Designing an antibody Fv against the flagellar operon protein YvyF

An arginine projects from a helix of YvyF, a flagellar operon protein from Syntrophomonadaceae, and the starting antibody meets it with both an aspartate and a leucine. Around it lie the other helices and loops that complete the site. Every structure and binding outcome here is a computational prediction, and none comes from an assay.

Target sequence: MNANLKNCPQCGRLFSPGSRNICNRCLEKEEEEYMTVRRYVRDHPGASIFEASEETGVEEEKIMQFIRDGRLVTRGFKGVLQCEGCGKPINNGRFCDDCINERNNAIYGAARQPKPQPEPDRKPPSVGKRSERMHVRD

Starting design: VH: QVQLLQSGAELVRPGSSVKISCKASGYTFTDLQMHWVKQRPGQGLEWIGQIIPFFDIVHYNGNFRDKATLTADKSSSTAYMHLSSLTSEDSAVYFCARNDVLDPDEDYWGQGTLVTVSA VL: DIQMTQSPASLSVSVGETVTITCRASENIFNQLIWYQQKQGKSPQLLVYAADNLADGVPSRFSGSGSGTQYSLKINSLQSEDFGSYYCQHHFGPPSTFGAGTKLEIK

Here is the predicted structure of the unmutated complex.
Amino acid sequence: MNANLKNCPQCGRLFSPGSRNICNRCLEKEEEEYMTVRRYVRDHPGASIFEASEETGVEEEKIMQFIRDGRLVTRGFKGVLQCEGCGKPINNGRFCDDCINERNNAIYGAARQPKPQPEPDRKPPSVGKRSERMHVRD
Amino acid sequence: QVQLLQSGAELVRPGSSVKISCKASGYTFTDLQMHWVKQRPGQGLEWIGQIIPFFDIVHYNGNFRDKATLTADKSSSTAYMHLSSLTSEDSAVYFCARNDVLDPDEDYWGQGTLVTVSA
Amino acid sequence: DIQMTQSPASLSVSVGETVTITCRASENIFNQLIWYQQKQGKSPQLLVYAADNLADGVPSRFSGSGSGTQYSLKINSLQSEDFGSYYCQHHFGPPSTFGAGTKLEIK
Repeated sequence: MNANLKNCPQCGRLFSPGSRNICNRCLEKEEEEYMTVRRYVRDHPGASIFEASEETGVEEEKIMQFIRDGRLVTRGFKGVLQCEGCGKPINNGRFCDDCINERNNAIYGAARQPKPQPEPDRKPPSVGKRSERMHVRD
Repeated sequence: QVQLLQSGAELVRPGSSVKISCKASGYTFTDLQMHWVKQRPGQGLEWIGQIIPFFDIVHYNGNFRDKATLTADKSSSTAYMHLSSLTSEDSAVYFCARNDVLDPDEDYWGQGTLVTVSA
Repeated sequence: DIQMTQSPASLSVSVGETVTITCRASENIFNQLIWYQQKQGKSPQLLVYAADNLADGVPSRFSGSGSGTQYSLKINSLQSEDFGSYYCQHHFGPPSTFGAGTKLEIK
């Protein structure tokens, strides 16, 4: 066996990976899932990711990946959850992890430890650099 | 009716930067991703990247990751592309576009923005 | 990244001839392929979507075909308005790369 053969993480079949790390049969299934979700979302404007997942049988994380890749129209997901503290997209609940931490510190901070000092707002890196921040924020 | 209206032509010097705008109308700006495409004179089309305005998610062609920065302003329905450290290789027409490979009714292109980098 | 290999790079042909332009994807793109026509000085115009579906208003002399990694655009009985450049593009996921293009010129 050459060093390029791997077992497909979804079905276990031995295959040679290309740009994707699943075999062609699992890719075909994933594309069928994509088409099913795409059709559902177009036919049901305002569906949530949860509703689309429940009605199509496609896992929410797969639907989120189709959205992250720019393959799905986001209009079909009215009610995509947004953090009530900062507005960024979230998968569940009312608040993102950063806002949960900020809320918990405001409620319980006197019982545990002094509040952390606010970190300075970080500027985006220069053009072409990673946009990741080194501080723990939102 | 869907329109993508791009900012006007730019004549700039090497080493400078430029910011091109693409104002969308006739649809909800956050409903679809916006692509950016480069075309040098007499050359083919080259995909620069895409932005998904709803989530501020950006994907770049690796050749442009240190050249282009894509942003969007949801309140004005405008996508932007910032090109840095300009050289003569950056002289081109730049297009914004929206499309869906499975729906021809979603295929729209801006008129193009000519950028000329001249010493 | 998926590479799109388009051929030929150019053609010099006469009105009335039949032309075939090909695109090969480096991996299966599951018919997520678009064909564009571009006239000089203009934005690209959609010809074919999903590999083999003609966009509205495109003359029936155009056709798209293919699957997997091999795709073609065929133009039967060329007309004078068909000269220009042609590009394939895949949308199977970012980066959504283009073929290098085919310049179709009058002989």

Numbering runs sequentially along each chain. Antibody residues are marked VH or VL, and unmarked residues belong to the target. Each variant is built on the current lead, initially the starting design.

1. VH Asp100 forms a salt bridge with that arginine, Arg38, while VL Phe30 rests on Leu27, Glu28 and Glu31. Is VH D100N/VL F30M a good idea or a bad idea for binding? Result: a bad idea; predicted binding drops sharply. No reliable pose emerges. Losing the charge, the aromatic ring or both could be responsible.

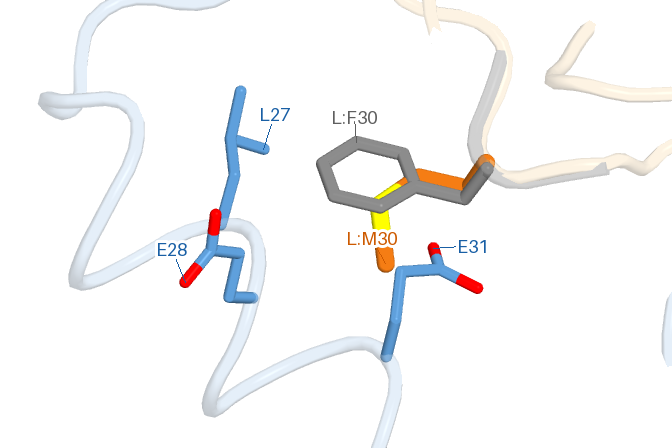
VL F30M is overlaid on the earlier pose near Leu27, Glu28 and Glu31, with the old side chain gray, the new one orange and target residues blue. In every panel, a dashed line is a polar contact in that particular model; only those that persist from model to model count as bonds in the text.

2. VH Phe55 lies against Ile67 and Thr74. If VH F55L were made, would binding suffer? Result: no, it is predicted to improve, and this variant becomes the current lead. The leucine meets Ile67 and Arg68 in a shifted pose. VH Gln50 moves its hydrogen bond from the backbone of Asp69 to that of Gly70, and the VL Phe92 backbone bonds to Arg71. The smaller side chain may let the antibody settle more comfortably.

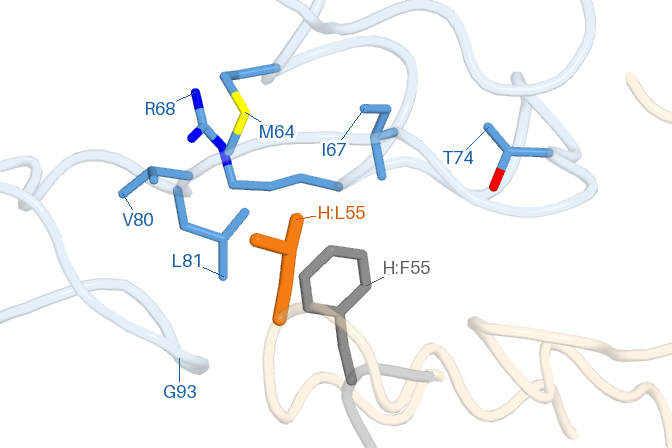
VH F55L is shown with Ile67, Arg68, Thr74 and Val80.

3. VH Leu55 now touches Ile67 and Arg68, and VH Ile57 also leans on Arg68. Might VH L55H/I57W make a weaker binder? Result: yes, a far weaker one in the prediction. The antibody shifts, placing the histidine against Val80 and Pro89 and the tryptophan against Lys88 and Pro89. Together, the rings may be too bulky for the surface around Arg68.

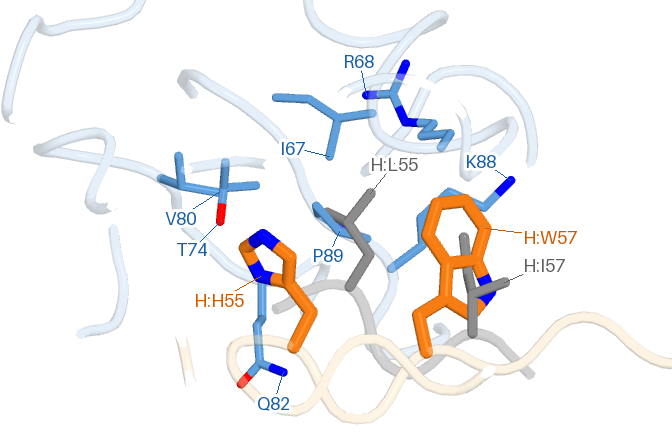
VH L55H/I57W appears with Ile67, Arg68, Val80, Lys88 and Pro89.

4. VH Phe54 contacts Leu81, while VL Gly93 only grazes Arg71. Would VH F54L/VL G93H bind better or worse than the current lead? Result: better, as modelled, and both mutations carry forward. The leucine nestles among Thr74, Val80 and Leu81. The histidine hydrogen-bonds to Arg20 and lies against it and Arg71. As the pose adjusts, VH Asp31 pairs its backbone with those of Thr74 and Arg75, and VH Leu55 leaves Ile67 and Arg68. Either a better hydrophobic fit or the added polar contact could explain the gain.

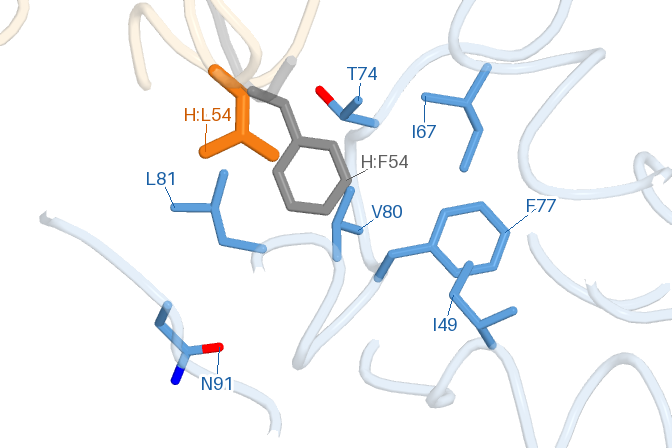
VH F54L is shown with Thr74, Val80 and Leu81.

5. VH Gln33 touches Gly70 and hydrogen-bonds to its backbone, while VH Val101 has no consistent target contact. Is VH Q33N/V101T worth synthesizing for tighter binding? Result: likely yes; computed binding improves, making this the current lead. The shorter asparagine keeps the Gly70 bond. The threonine bonds to the backbones of Arg71 and Val73, and its own backbone bonds to Arg38. VH Asp100 switches its salt bridge from Arg38 to Arg75. A hydroxyl plausibly suits this exposed loop backbone, though neither mutation is tested alone.

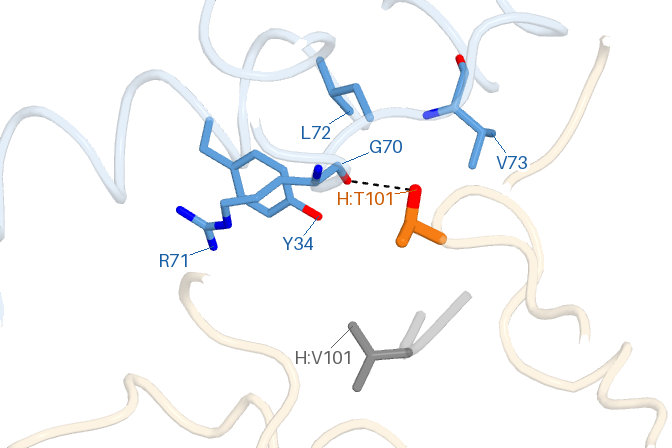
VH V101T appears near Arg71 and Val73, with the earlier antibody overlaid on the new pose.

6. VH His59 hydrogen-bonds to the Arg68 backbone and sits against Asp69. Which way does affinity move with VH H59Y? Result: downward, by prediction. Tyrosine keeps those contacts, but the pose shifts, and VH Gln50 and VL Pro94 lose their hold on Asp69. The longer side chain may keep its place at its neighbours' expense.

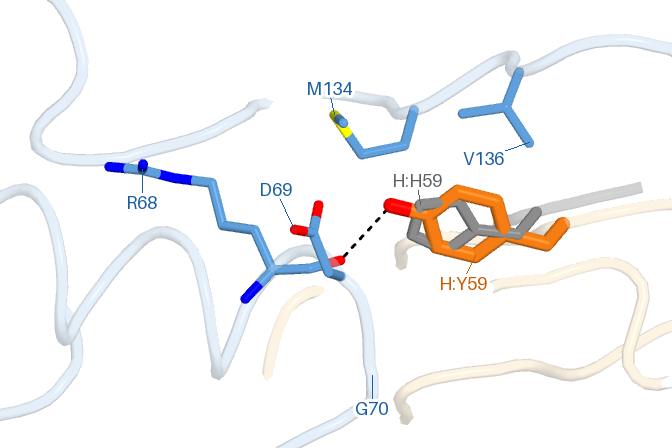
VH H59Y is shown beside Arg68, Asp69 and Gly70.

7. VH Asp100 pairs with Arg75, and VL Pro94 rests on Asp69. How about VH D100E/VL P94L: good idea or bad? Result: bad; predicted binding drops. The glutamate pairs with Arg38 instead, and the leucine scarcely reaches Asp69. VH Glu106 picks up Arg75, but VH Thr101 loses its bond to Arg38. The longer acid may disturb this network, or the proline's fit may be missed.

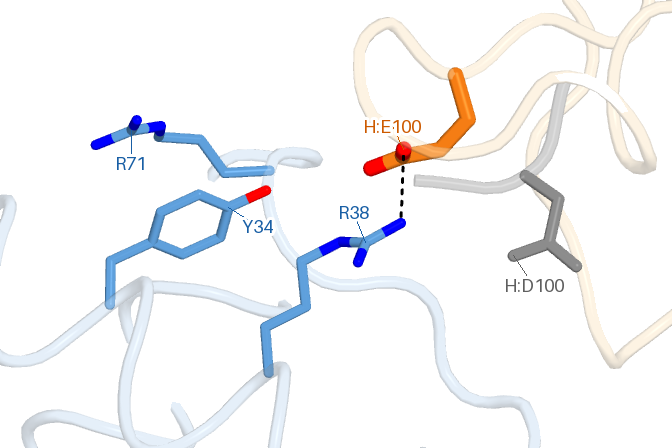
VH D100E appears with Tyr34, Arg38 and Arg71, with the earlier antibody overlaid on the new pose.

8. VH Leu32 lies against Val73 and Arg75. Would binding suffer with VH L32K? Result: yes, it is expected to. Lysine still touches Arg75 but brings a positive charge close to it. The pose shifts, and VH Thr101 loses its bonds to Arg38 and Arg71. Charge repulsion is a likely cause.

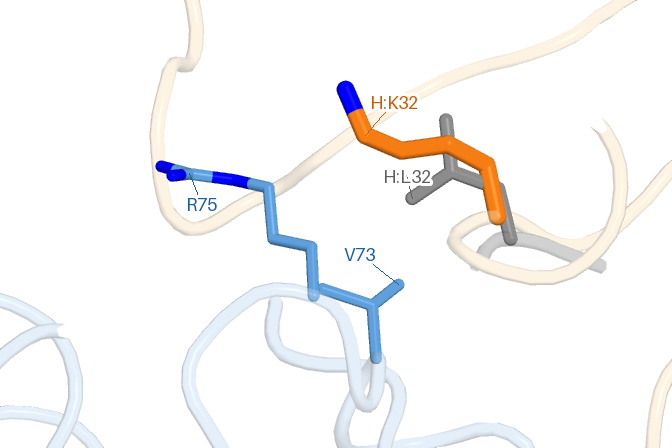
VH L32K is shown with Val73 and Arg75.

9. The VH Thr30 backbone hydrogen-bonds to Thr74, and VH Asn33 bonds to the Gly70 backbone. Might VH T30L/N33D weaken the binder? Result: yes, greatly, according to the prediction. Neither new residue holds on to the target, and in the altered pose VH Asp31 loses its backbone bonds to Thr74 and Arg75. Aspartate lacks asparagine's side-chain hydrogen-bond donor, which may matter at Gly70, though the leucine could share the blame.

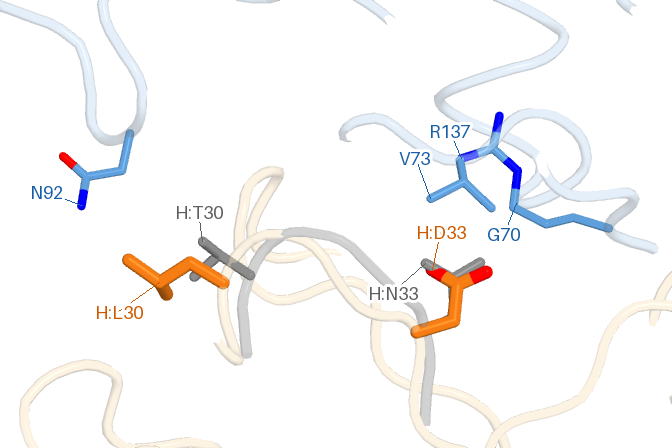
VH T30L/N33D appears with Gly70 and Val73.

10. VH Leu54 touches Thr74, Val80 and Leu81. VH Leu102 sits among Arg38, Val41, Arg42, Val73 and Arg75, its backbone bonded to Arg42. Would VH L54F/L102K bind better or worse than the current lead? Result: far worse in the prediction, with no dependable pose to inspect. Earlier leads accommodate VH Phe54, so a lysine surrounded by arginines is the likelier problem, but this variant cannot separate the effects.

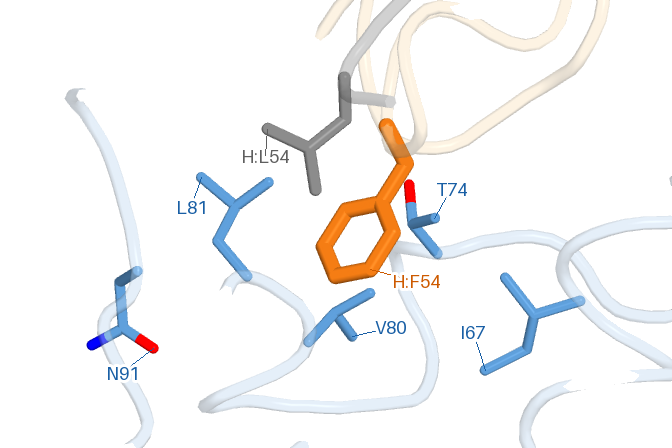
VH L54F is overlaid on the earlier pose near Thr74, Val80 and Leu81.

11. VL Phe92 contacts Leu27, Glu31 and Arg71, while VL Pro94 meets Asp69. Is VL F92Y/P94K worth making if you want tighter binding? Result: no, it is predicted to bind worse. Tyrosine keeps Glu31 and Arg71 but loses Leu27, and lysine only brushes Asp69 and Gly70, forming no salt bridge. The pair seems to give up packing without a polar gain.

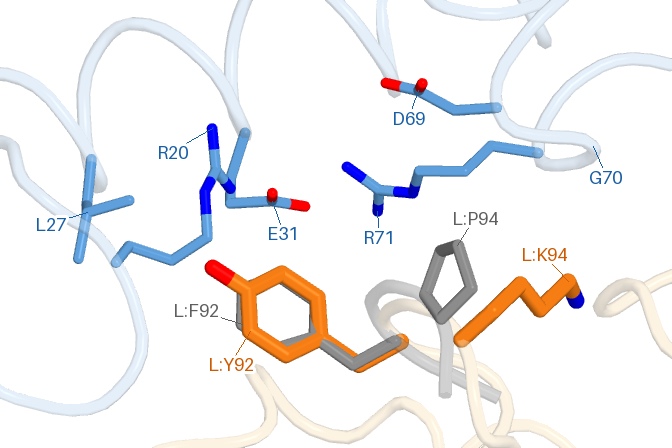
VL F92Y/P94K is shown with Leu27, Glu31, Asp69, Gly70 and Arg71.

12. VL His93 lies against Arg20 and hydrogen-bonds to it. In which direction does VL H93E move affinity? Result: downward, as computed. Glutamate makes a salt bridge with Arg20 and a hydrogen bond to Ser19, so the local contacts do not explain the decline. The cost may lie elsewhere in the shifted pose, where VH Leu32 leaves Arg75, VH Gln50 loses its bond to Asp69, and VH Thr101 loses its bond to Arg38.

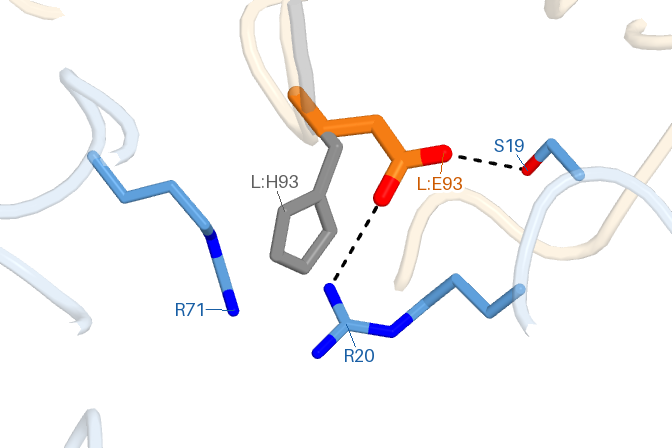
VL H93E appears near Ser19, Arg20 and Arg71, with the earlier antibody overlaid on the new pose.

13. VH Leu32 touches Val73 and Arg75, and VL Phe30 covers Leu27, Glu28 and Glu31. Is VH L32K/VL F30L a good idea or a bad one? Result: a bad one; modelled binding falls steeply. The lysine again puts like charge near Arg75, and the bonds from VH Asp31 to the Thr74 backbone and from VH Thr101 to the Val73 backbone disappear. VL Leu30 keeps the ring's partners. Still, the loss exceeds that of VH L32K alone, suggesting that leucine covers this helix less well.

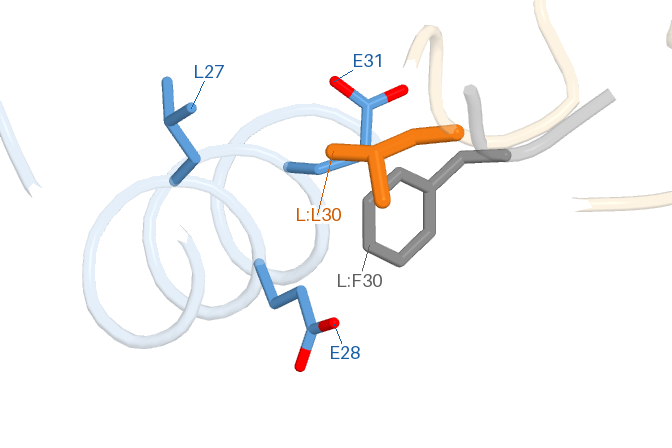
VL F30L is shown with Leu27, Glu28 and Glu31.

14. VH Asp31 bonds through its backbone to Thr74 and Arg75 and rests against the latter. If VH D31T were made, would binding suffer? Result: yes, predicted binding weakens. Threonine preserves the backbone pairing and also touches His135, but the pose moves and VH Thr101 loses its bonds to Arg38 and Arg71. A negative charge near Arg75 may help, or threonine's branching may fit less well.

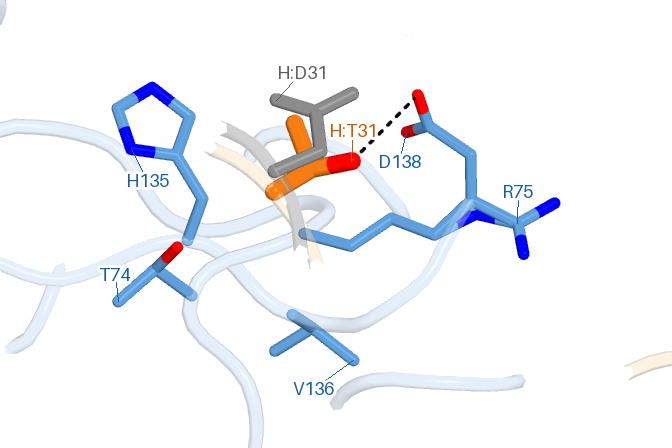
VH D31T appears with Thr74, Arg75 and His135.

15. VH Ile52 leans on Arg68, while VH Thr101 bonds to Arg38 and the backbones of Arg71 and Val73. Might VH I52R/T101D give a weaker binder? Result: yes, it is predicted to be much weaker, and its placement on the target is uncertain. Arginine could repel Arg68, and aspartate cannot donate a hydrogen bond as threonine's hydroxyl does, so either may contribute.

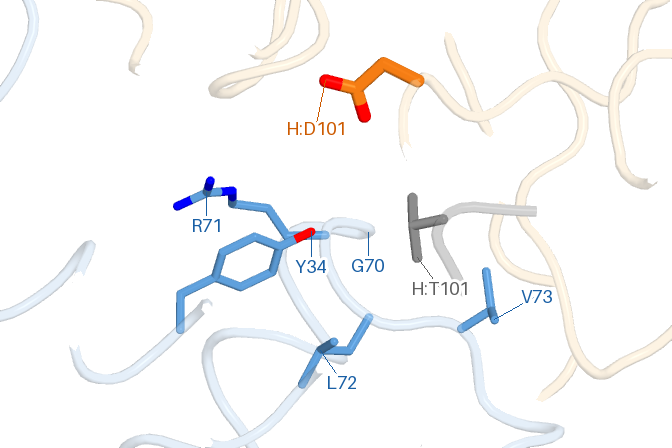
VH T101D is overlaid on the earlier pose near Arg71 and Val73.

The best design is variant 5, which carries VH Q33N/F54L/F55L/V101T and VL G93H. It is predicted to bind far better than the starting design, and its interface is modelled with confidence.

Final design: VH: QVQLLQSGAELVRPGSSVKISCKASGYTFTDLNMHWVKQRPGQGLEWIGQIIPLLDIVHYNGNFRDKATLTADKSSSTAYMHLSSLTSEDSAVYFCARNDTLDPDEDYWGQGTLVTVSA VL: DIQMTQSPASLSVSVGETVTITCRASENIFNQLIWYQQKQGKSPQLLVYAADNLADGVPSRFSGSGSGTQYSLKINSLQSEDFGSYYCQHHFHPPSTFGAGTKLEIK

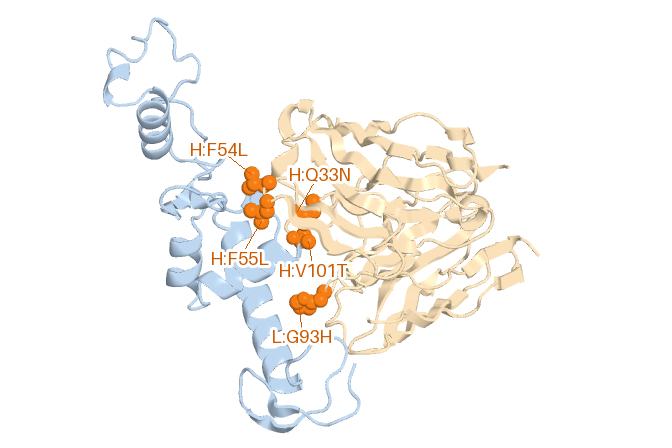
The whole final complex shows the target in pale blue and the antibody in pale orange, with side chains that differ from the start as orange spheres.

So what does this target want? The predictions favor hydrogen bonds along its backbone from Arg68 to Arg75, supplied by the VH Asp31 main chain and the polar side chains of VH Asn33, VH Gln50, VH His59 and VH Thr101. Around these they favor aliphatic packing: leucines at VH 54 and 55 by Val80, isoleucines at VH 52 and 57 by Arg68, and leucines at VH 32 and 102 by Val73 and Arg75. A short acid at VH 100 pairs with Arg75. In VL, they favor phenylalanines at 30 and 92 against the Leu27 helix, histidine at 93 beside Arg20, and proline at 94 on Asp69. Many of these preferences rest on paired mutations and remain tentative.

The predictions argue against positive charges near the target's arginines, acids in place of the donors facing its loop backbone, and bulky rings at VH 55 and 57. They also caution against judging a mutation by its own contacts, since even a new salt bridge can come with losses elsewhere in the interface.